# A minibinder against a bacterial DUF4160 domain-containing protein

The target was a DUF4160 domain-containing protein from bacteria.

Target sequence: MPTVKNISSPYRFFFYSFDCNEPMHVHVQRERMACKFWLEPIALSKNHGFTSKELNTIREIIYNNRNKIVEAWHEHCGEASRSEN

Starting binder: MSEKEKLKIKGREYLKIAKELKEKFKKYPDALIYIKDYGDLNVAHLLDHLEDSINFLLNNVDKAKDVKQYIKNEKAMKYFLKEVIKFYKELISQ

Modelled complex:
């Protein structure tokens, strides 16, 4: 499941299956808006349509949930990469 | 031909396709595509991200010690591009 569970609505946090060889990051979506944040350190990578205020809210949510998101990244990309073993 | 060379040939092909699709979707900037397990995604944003990820593959695969993840990525890129092509064909046939 690419979606990170149990993080606040209305934003969806998720990972694409073709990104696991990149540094850790998370995609964020609400309606037709989307952005990407790196996780180490937390920093905006790209924004499509979110306002600066919304990006600050999203950054705070990521900061407060960082361990959960990093664990979810490992589970998502570890399943894709761990089949290498 | 090496696996790295095969991946680069496919990556260049996918990059061309992604760029062509981005041009086609300029008329439909708010179009949403449903992708299993991802739900509704803005197609223009998906294509922009695909282009970035394909470029990452092309710029980094030669340095990789192991290509297994790049092979998985190539297959996923192909899947997403095929879904977008199918969506576009349905969109213009209406």
């Amino acid at each position: 499941m690419p979606t990170v569970k149990n993080i606040s609505s209305p934003y969806r946090f998720f990972f694409y299956s073709f990104d696991c060889n990149e540094p850790m990051h998370v995609h964020v979506q609400r309606e037709r808006m989307a952005c990407k944040f790196w996780l180490e350190p937390i920093a905006l990578s790209k924004n499509h349509g979110f306002t600066s205020k919304e990006l600050n809210t999203i950054r705070e949510i990521i900061y407060n949930n960082r361990n959960k998101i990093v664990e979810a990244w490992h589970e998502h990309c570890g399943e894709a990469s761990r089949s290498e073993n | 031909m090496s696996e790295k060379e095969k991946l680069k040939i496919k990556g260049r092909e996918y990059l061309k396709i992604a760029k062509e699709l981005k041009e086609k979707f300029k008329k439909y900037p708010d179009a949403l595509i449903y992708i299993k397990d991802y739900g509704d995604l803005n197609v223009a944003h998906l294509l922009d991200h695909l282009e970035d990820s394909i470029n990452f593959l092309l710029n980094n695969v030669d340095k990789a010690k192991d290509v297994k993840q790049y092979i998985k990525n190539e297959k996923a890129m192909k899947y997403f591009l095929k879904e977008v092509i199918k969506f576009y064909k349905e969109l213009i046939s209406q």

All structures and changes in binding described here were computed, not measured.

## The binder's second strand and flanking helices

When L41→S, D52→E and K72→L were introduced, the predicted complex was weaker than with the template, the best design so far and initially the starting binder. In the binder's second strand, L41 had rested against target F14 and Y16, whereas the small, polar serine made only glancing contacts. In helix 2, E52 kept the salt bridge to target K46 and added one to K36, but approached the like-charged E22. L72, in helix 3, newly reached target A80. Lost hydrophobic contact and repulsion may have outweighed the gains.

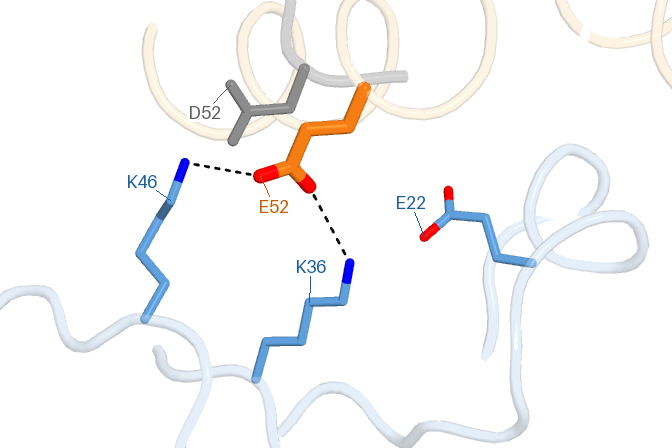
Binder edit D52→E near target E22, K36 and K46, with the old side chain gray, the new one orange and target residues blue. These views use one predicted model apiece and draw its polar contacts as dashes; the discussion ignores those that don't recur across predictions.

For the variant with D37→L, L41→K and D48→G, predicted affinity declined sharply. The model could not place this binder reliably, so its new contacts were unknown. The edits replaced a loop residue touching target P2, put a charge where leucine had met target F14 and Y16, and removed helix 2's D48 salt bridge to target K46.

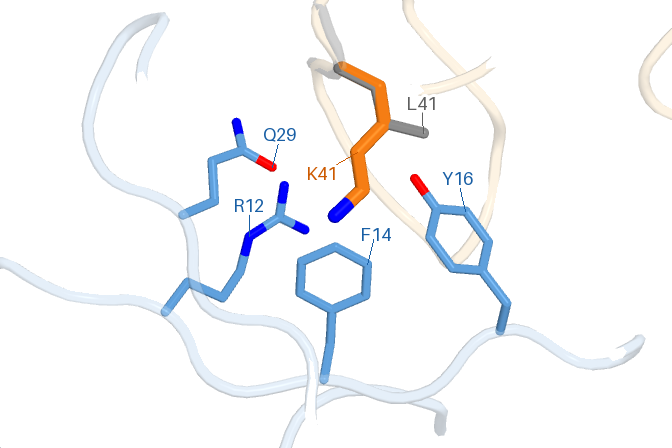
Binder edit L41→K, laid onto the template's pose, near target R12, F14, Y16 and Q29.

Binding strength for the N42→E and F80→L variant seemed lower than for the template in the model. On the second strand, E42 turned a marginal contact with target R32 into a salt bridge. In helix 3, however, F80 had spanned target Y16 and F18, and the smaller leucine reached only F18. Binder L41 also lost Y16, so reduced cover of that ring was a possible cause.

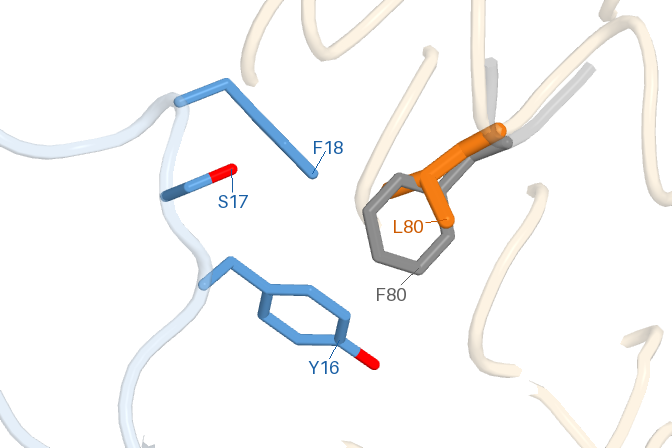
Binder edit F80→L beside target Y16, S17 and F18.

With L41→W and F56→N, the predicted complex was much weaker. No dependable binding arrangement emerged. Tryptophan may have been too bulky for leucine's place against target F14 and Y16, while asparagine removed the helix 2 ring that had lain against target N21 and E22.

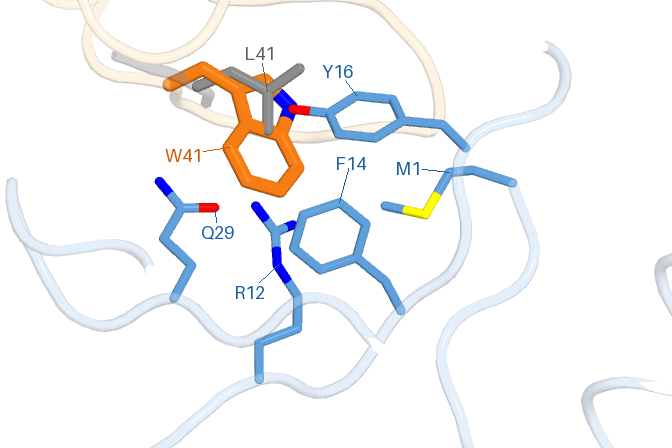
Binder edit L41→W near target R12, F14, Y16 and Q29.

## Around the target's P2 and F14

For the Y38→D and H45→W variant, computed affinity fell steeply. Y38, in the binder's second strand, had covered target P2, F14 and Y16 and hydrogen-bonded to the backbone of S17. Aspartate kept only the main-chain bond to target R12, and its charge probably suited this nonpolar surface poorly. In helix 2, W45 extended histidine's contact with target H48 to R32 and A34, evidently without rescuing the variant.

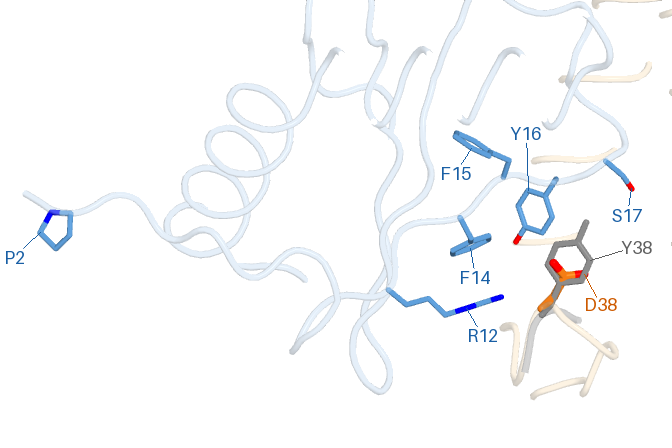
Binder edit Y38→D near target P2, R12, F14, Y16 and S17.

Predicted binding strength for the Y38→L and D52→A variant appeared lower than for the template. Leucine preserved the nonpolar contacts with target P2, F14 and Y16 but could not bond to S17. Alanine gave up the salt bridge to target K46, and nearby binder residues H49 and S53 lost hydrogen bonds to target D19, H49 also losing its bond to H27. This thinner polar network may have explained the decline.

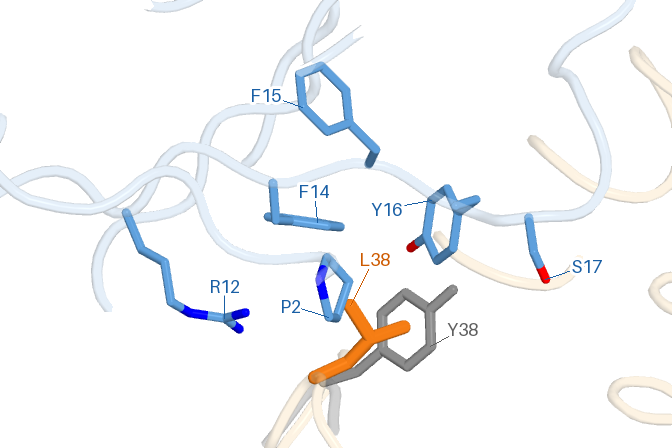
Binder edit Y38→L near target P2, R12, F14, Y16 and S17.

When D37→G and K72→Q were introduced, the modelled complex was about as tight as before. Glycine only grazed target M1 and P2, where aspartate had leaned on P2, and neither residue at binder position 72 held a steady contact. Both positions seemed peripheral, and the template was retained.

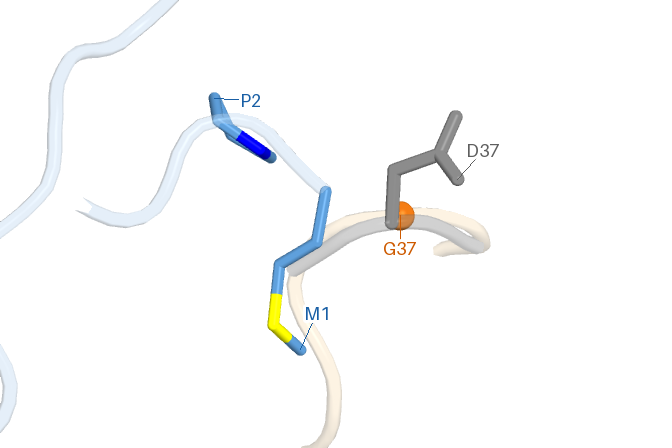
Binder edit D37→G beside target M1 and P2.

## Around the target's Y16 and F18

For the L46→R and F80→Y variant, predicted affinity dropped greatly. In helix 2, R46 kept leucine's contact with target Y16 and added F18, but brought a charge among aromatic rings. Y80 lost both of phenylalanine's contacts with those rings, perhaps because its hydroxyl could not be accommodated. Binder H49 also lost its hydrogen bond to target D19.

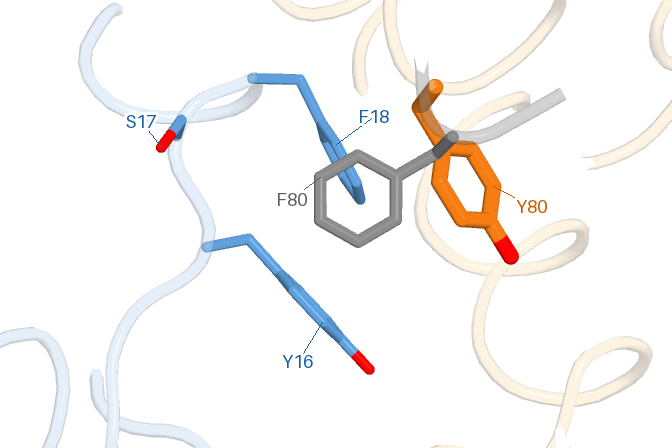
Binder edit F80→Y beside target Y16, S17 and F18.

Binding strength for the L41→F and F80→I variant was predicted to be far below the template's. F41 still met target F14 and Y16, but binder Y38 lost both, suggesting that the larger side chain crowded its neighbor. I80 touched target F18 but no longer Y16.

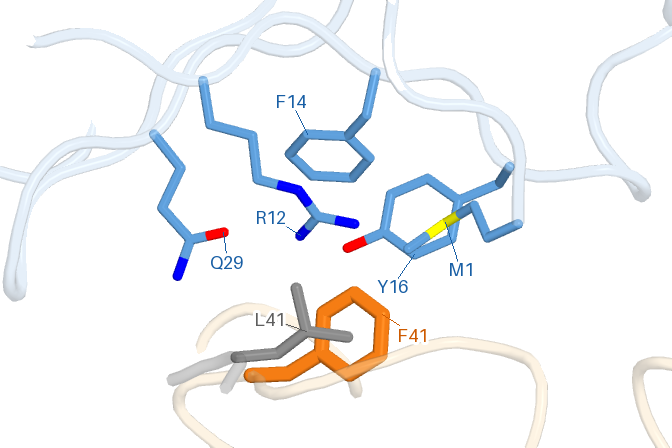
Binder edit L41→F near target R12, F14, Y16 and Q29.

When Y38→F, D40→Y, Q69→R and F80→L were introduced, the predicted complex was tighter, and all four edits entered the template. F38 kept target P2, Y16 and R12 but released F14 and S17. Y40 added a main-chain hydrogen bond to target R12 alongside the existing one to Q29, possibly improving strand pairing. In helix 3, R69 retained glutamine's contacts with target C20 and N21, bonded to the backbones of C20 and C77, and reached S81. L80 again lost target Y16, so the benefit more likely lay among the other edits.

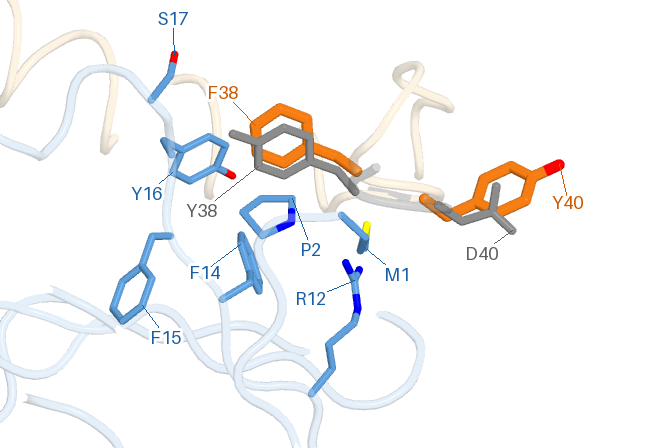
Binder edits Y38→F and D40→Y near target P2, R12, F14, Y16 and S17.

## Around the target's H48 and N21

For the H45→Y and D66→T variant, computed affinity improved, and both edits were carried forward. Binder H45 had by then lain across target A34, C35, K36 and H48, hydrogen-bonding to H27. Tyrosine kept that bond, gained nonpolar contact with H27 and K46 while relinquishing K36, and bonded to the backbone of C35. A larger ring with a polar tip plausibly suited this mixed surface. Loop position 66 had no lasting contact before or after, making Y45 the likelier contributor, although it was not tested alone.

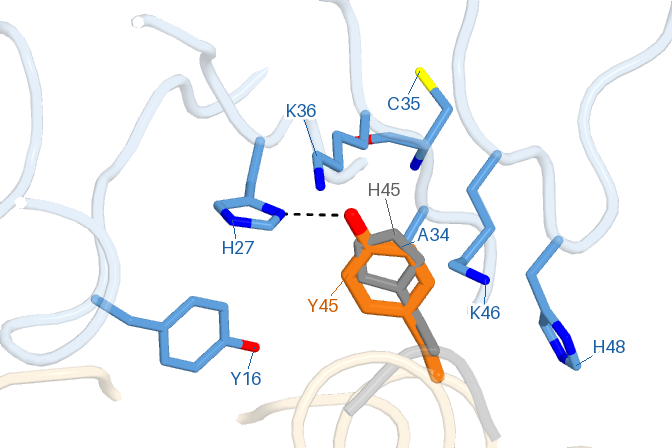
Binder edit H45→Y near target H27, A34, C35, K36, K46 and H48.

Predicted binding strength for the P29→S, N42→W and N73→Q variant seemed much lower than for the template. Serine lost the main-chain bond that loop residue P29 had made to target H48, perhaps by loosening the loop. W42 lay against target R32 but forfeited asparagine's hydrogen bonds to the R32 backbone and H48. In helix 3, Q73 preserved the contacts with target F18 and added a bond to N21, so the damage probably arose near H48.

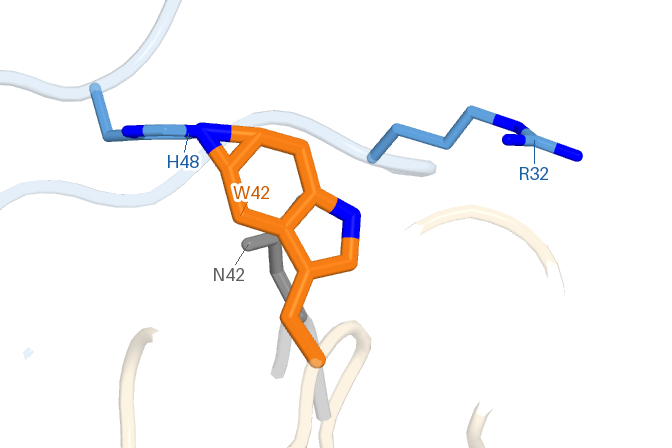
Binder edit N42→W beside target R32 and H48.

With K65→G, N73→D and L80→F, the modelled complex was tighter, and this variant became the template. Restored F80 again covered both target Y16 and F18. D73 stayed against target F18 but exchanged a hydrogen bond to its backbone for one to N21. Binder R69 bonded to target N21 too, releasing C20 and C77, while loop position 65 remained without steady contact. Renewed aromatic contact was a plausible benefit, though no edit was isolated.

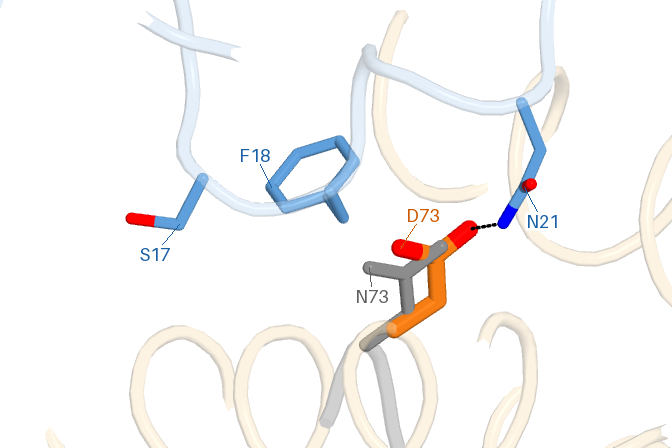
Binder edit N73→D beside target S17, F18 and N21.

## The interface rim and the second helix

For the variant with L32→A, D37→S, F38→V and Y70→F, predicted affinity declined markedly. Alanine in the first strand scarcely reached target R32, which leucine had contacted, and position 37 stayed marginal. V38 traded target P2 and Y16 for M1 and F14, while binder Y40 lost its main-chain bond to R12. In helix 3, F70 largely lost tyrosine's contact with target N21. Trimming several side chains may have loosened the whole interface.

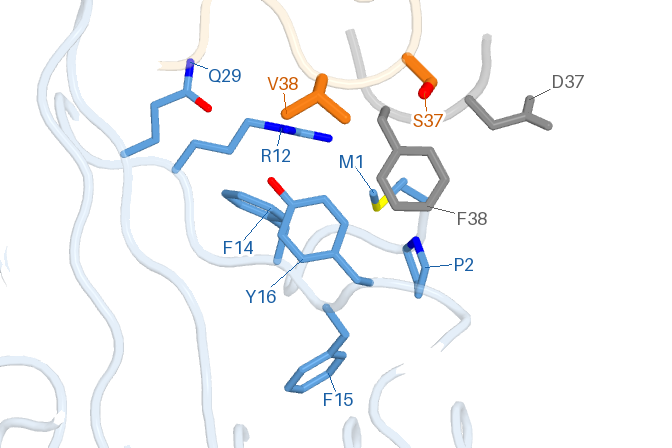
Binder edits F38→V and D37→S near target M1, P2, R12, F14 and Y16.

Binding strength for the H49→F and D52→Q variant was expected to be far lower than for the template. The model found no trustworthy placement. In helix 2, H49 had nestled against target Y16, F18, H27 and K36 while hydrogen-bonding to D19 and H27, bonds that a phenyl ring cannot supply. Glutamine removed the charge that had paired with target K46. Either loss could have mattered.

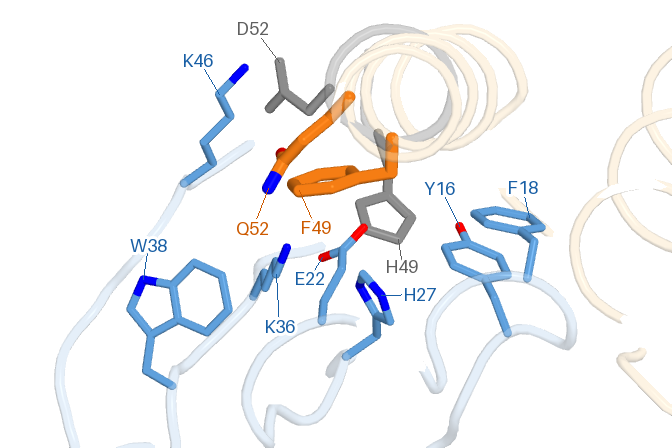
Binder edits H49→F and D52→Q near target Y16, F18, H27, K36 and K46.

When Y45→W, R69→K and F80→L were introduced, the predicted complex was much weaker. W45 still covered much of the same surface but lost tyrosine's hydrogen bonds to target H27 and the C35 and K36 backbones. K69 touched target N21 without arginine's hydrogen bonds, and L80 again left target Y16. Bulk apparently did not replace polar contacts, although the three effects could not be separated.

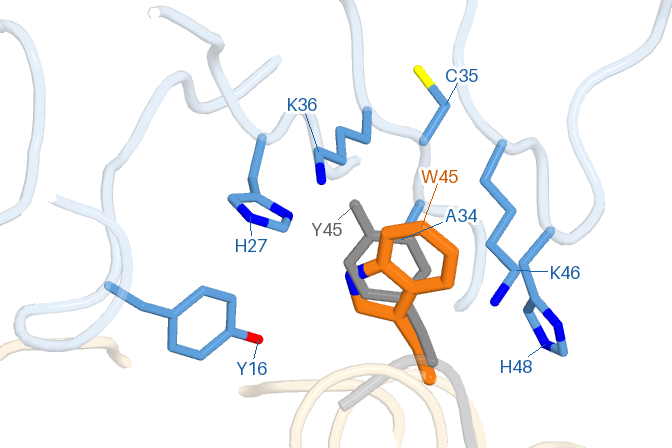
Binder edit Y45→W near target H27, A34, C35, K36, K46 and H48.

## What this target wants from a binder

The best design carried Y38→F, D40→Y, H45→Y, K65→G, D66→T, Q69→R and N73→D. Its modelled interface was confident, and its predicted binding was far stronger than the starting binder's.

Final binder: MSEKEKLKIKGREYLKIAKELKEKFKKYPDALIYIKDFGYLNVAYLLDHLEDSINFLLNNVDKAGTVKRYIKDEKAMKYFLKEVIKFYKELISQ

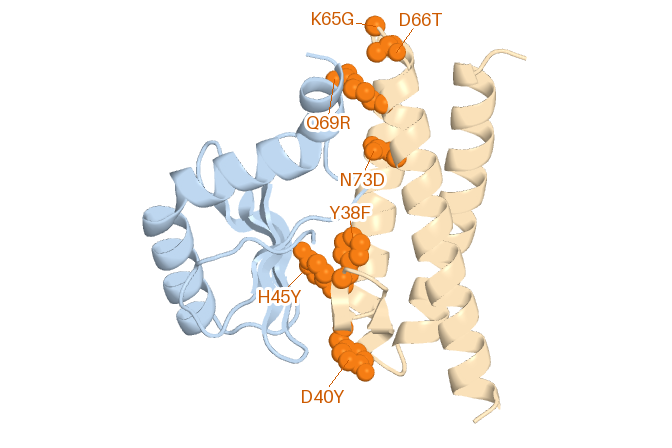
The whole final complex, with the target pale blue, the binder pale orange and side chains that differ from the start as orange spheres.

The predictions favored nonpolar cover for target Y16 and F18, supplied by binder F38, L41, L46, L50, M77 and F80. Position 38 fared best with an aromatic ring, 41 with leucine, and 80 with phenylalanine, though leucine there was tolerated in one improved variant. The second strand anchored this patch through main-chain bonds to target R12 and Q29.

Around it, the predictions favored specific polar partners: binder N42 for target R32 and H48, Y45 for H27 and the C35 and K36 backbones, H49 for D19 and H27, D52 for K46, and R69 and D73 for N21. They disfavored variants that put charge into the nonpolar patch, resized position 41, placed tyrosine at 80, or replaced hydrogen-bonding residues at 42, 45 or 49 with bulkier rings. Because edits always came in groups, these single-position preferences remained inferences.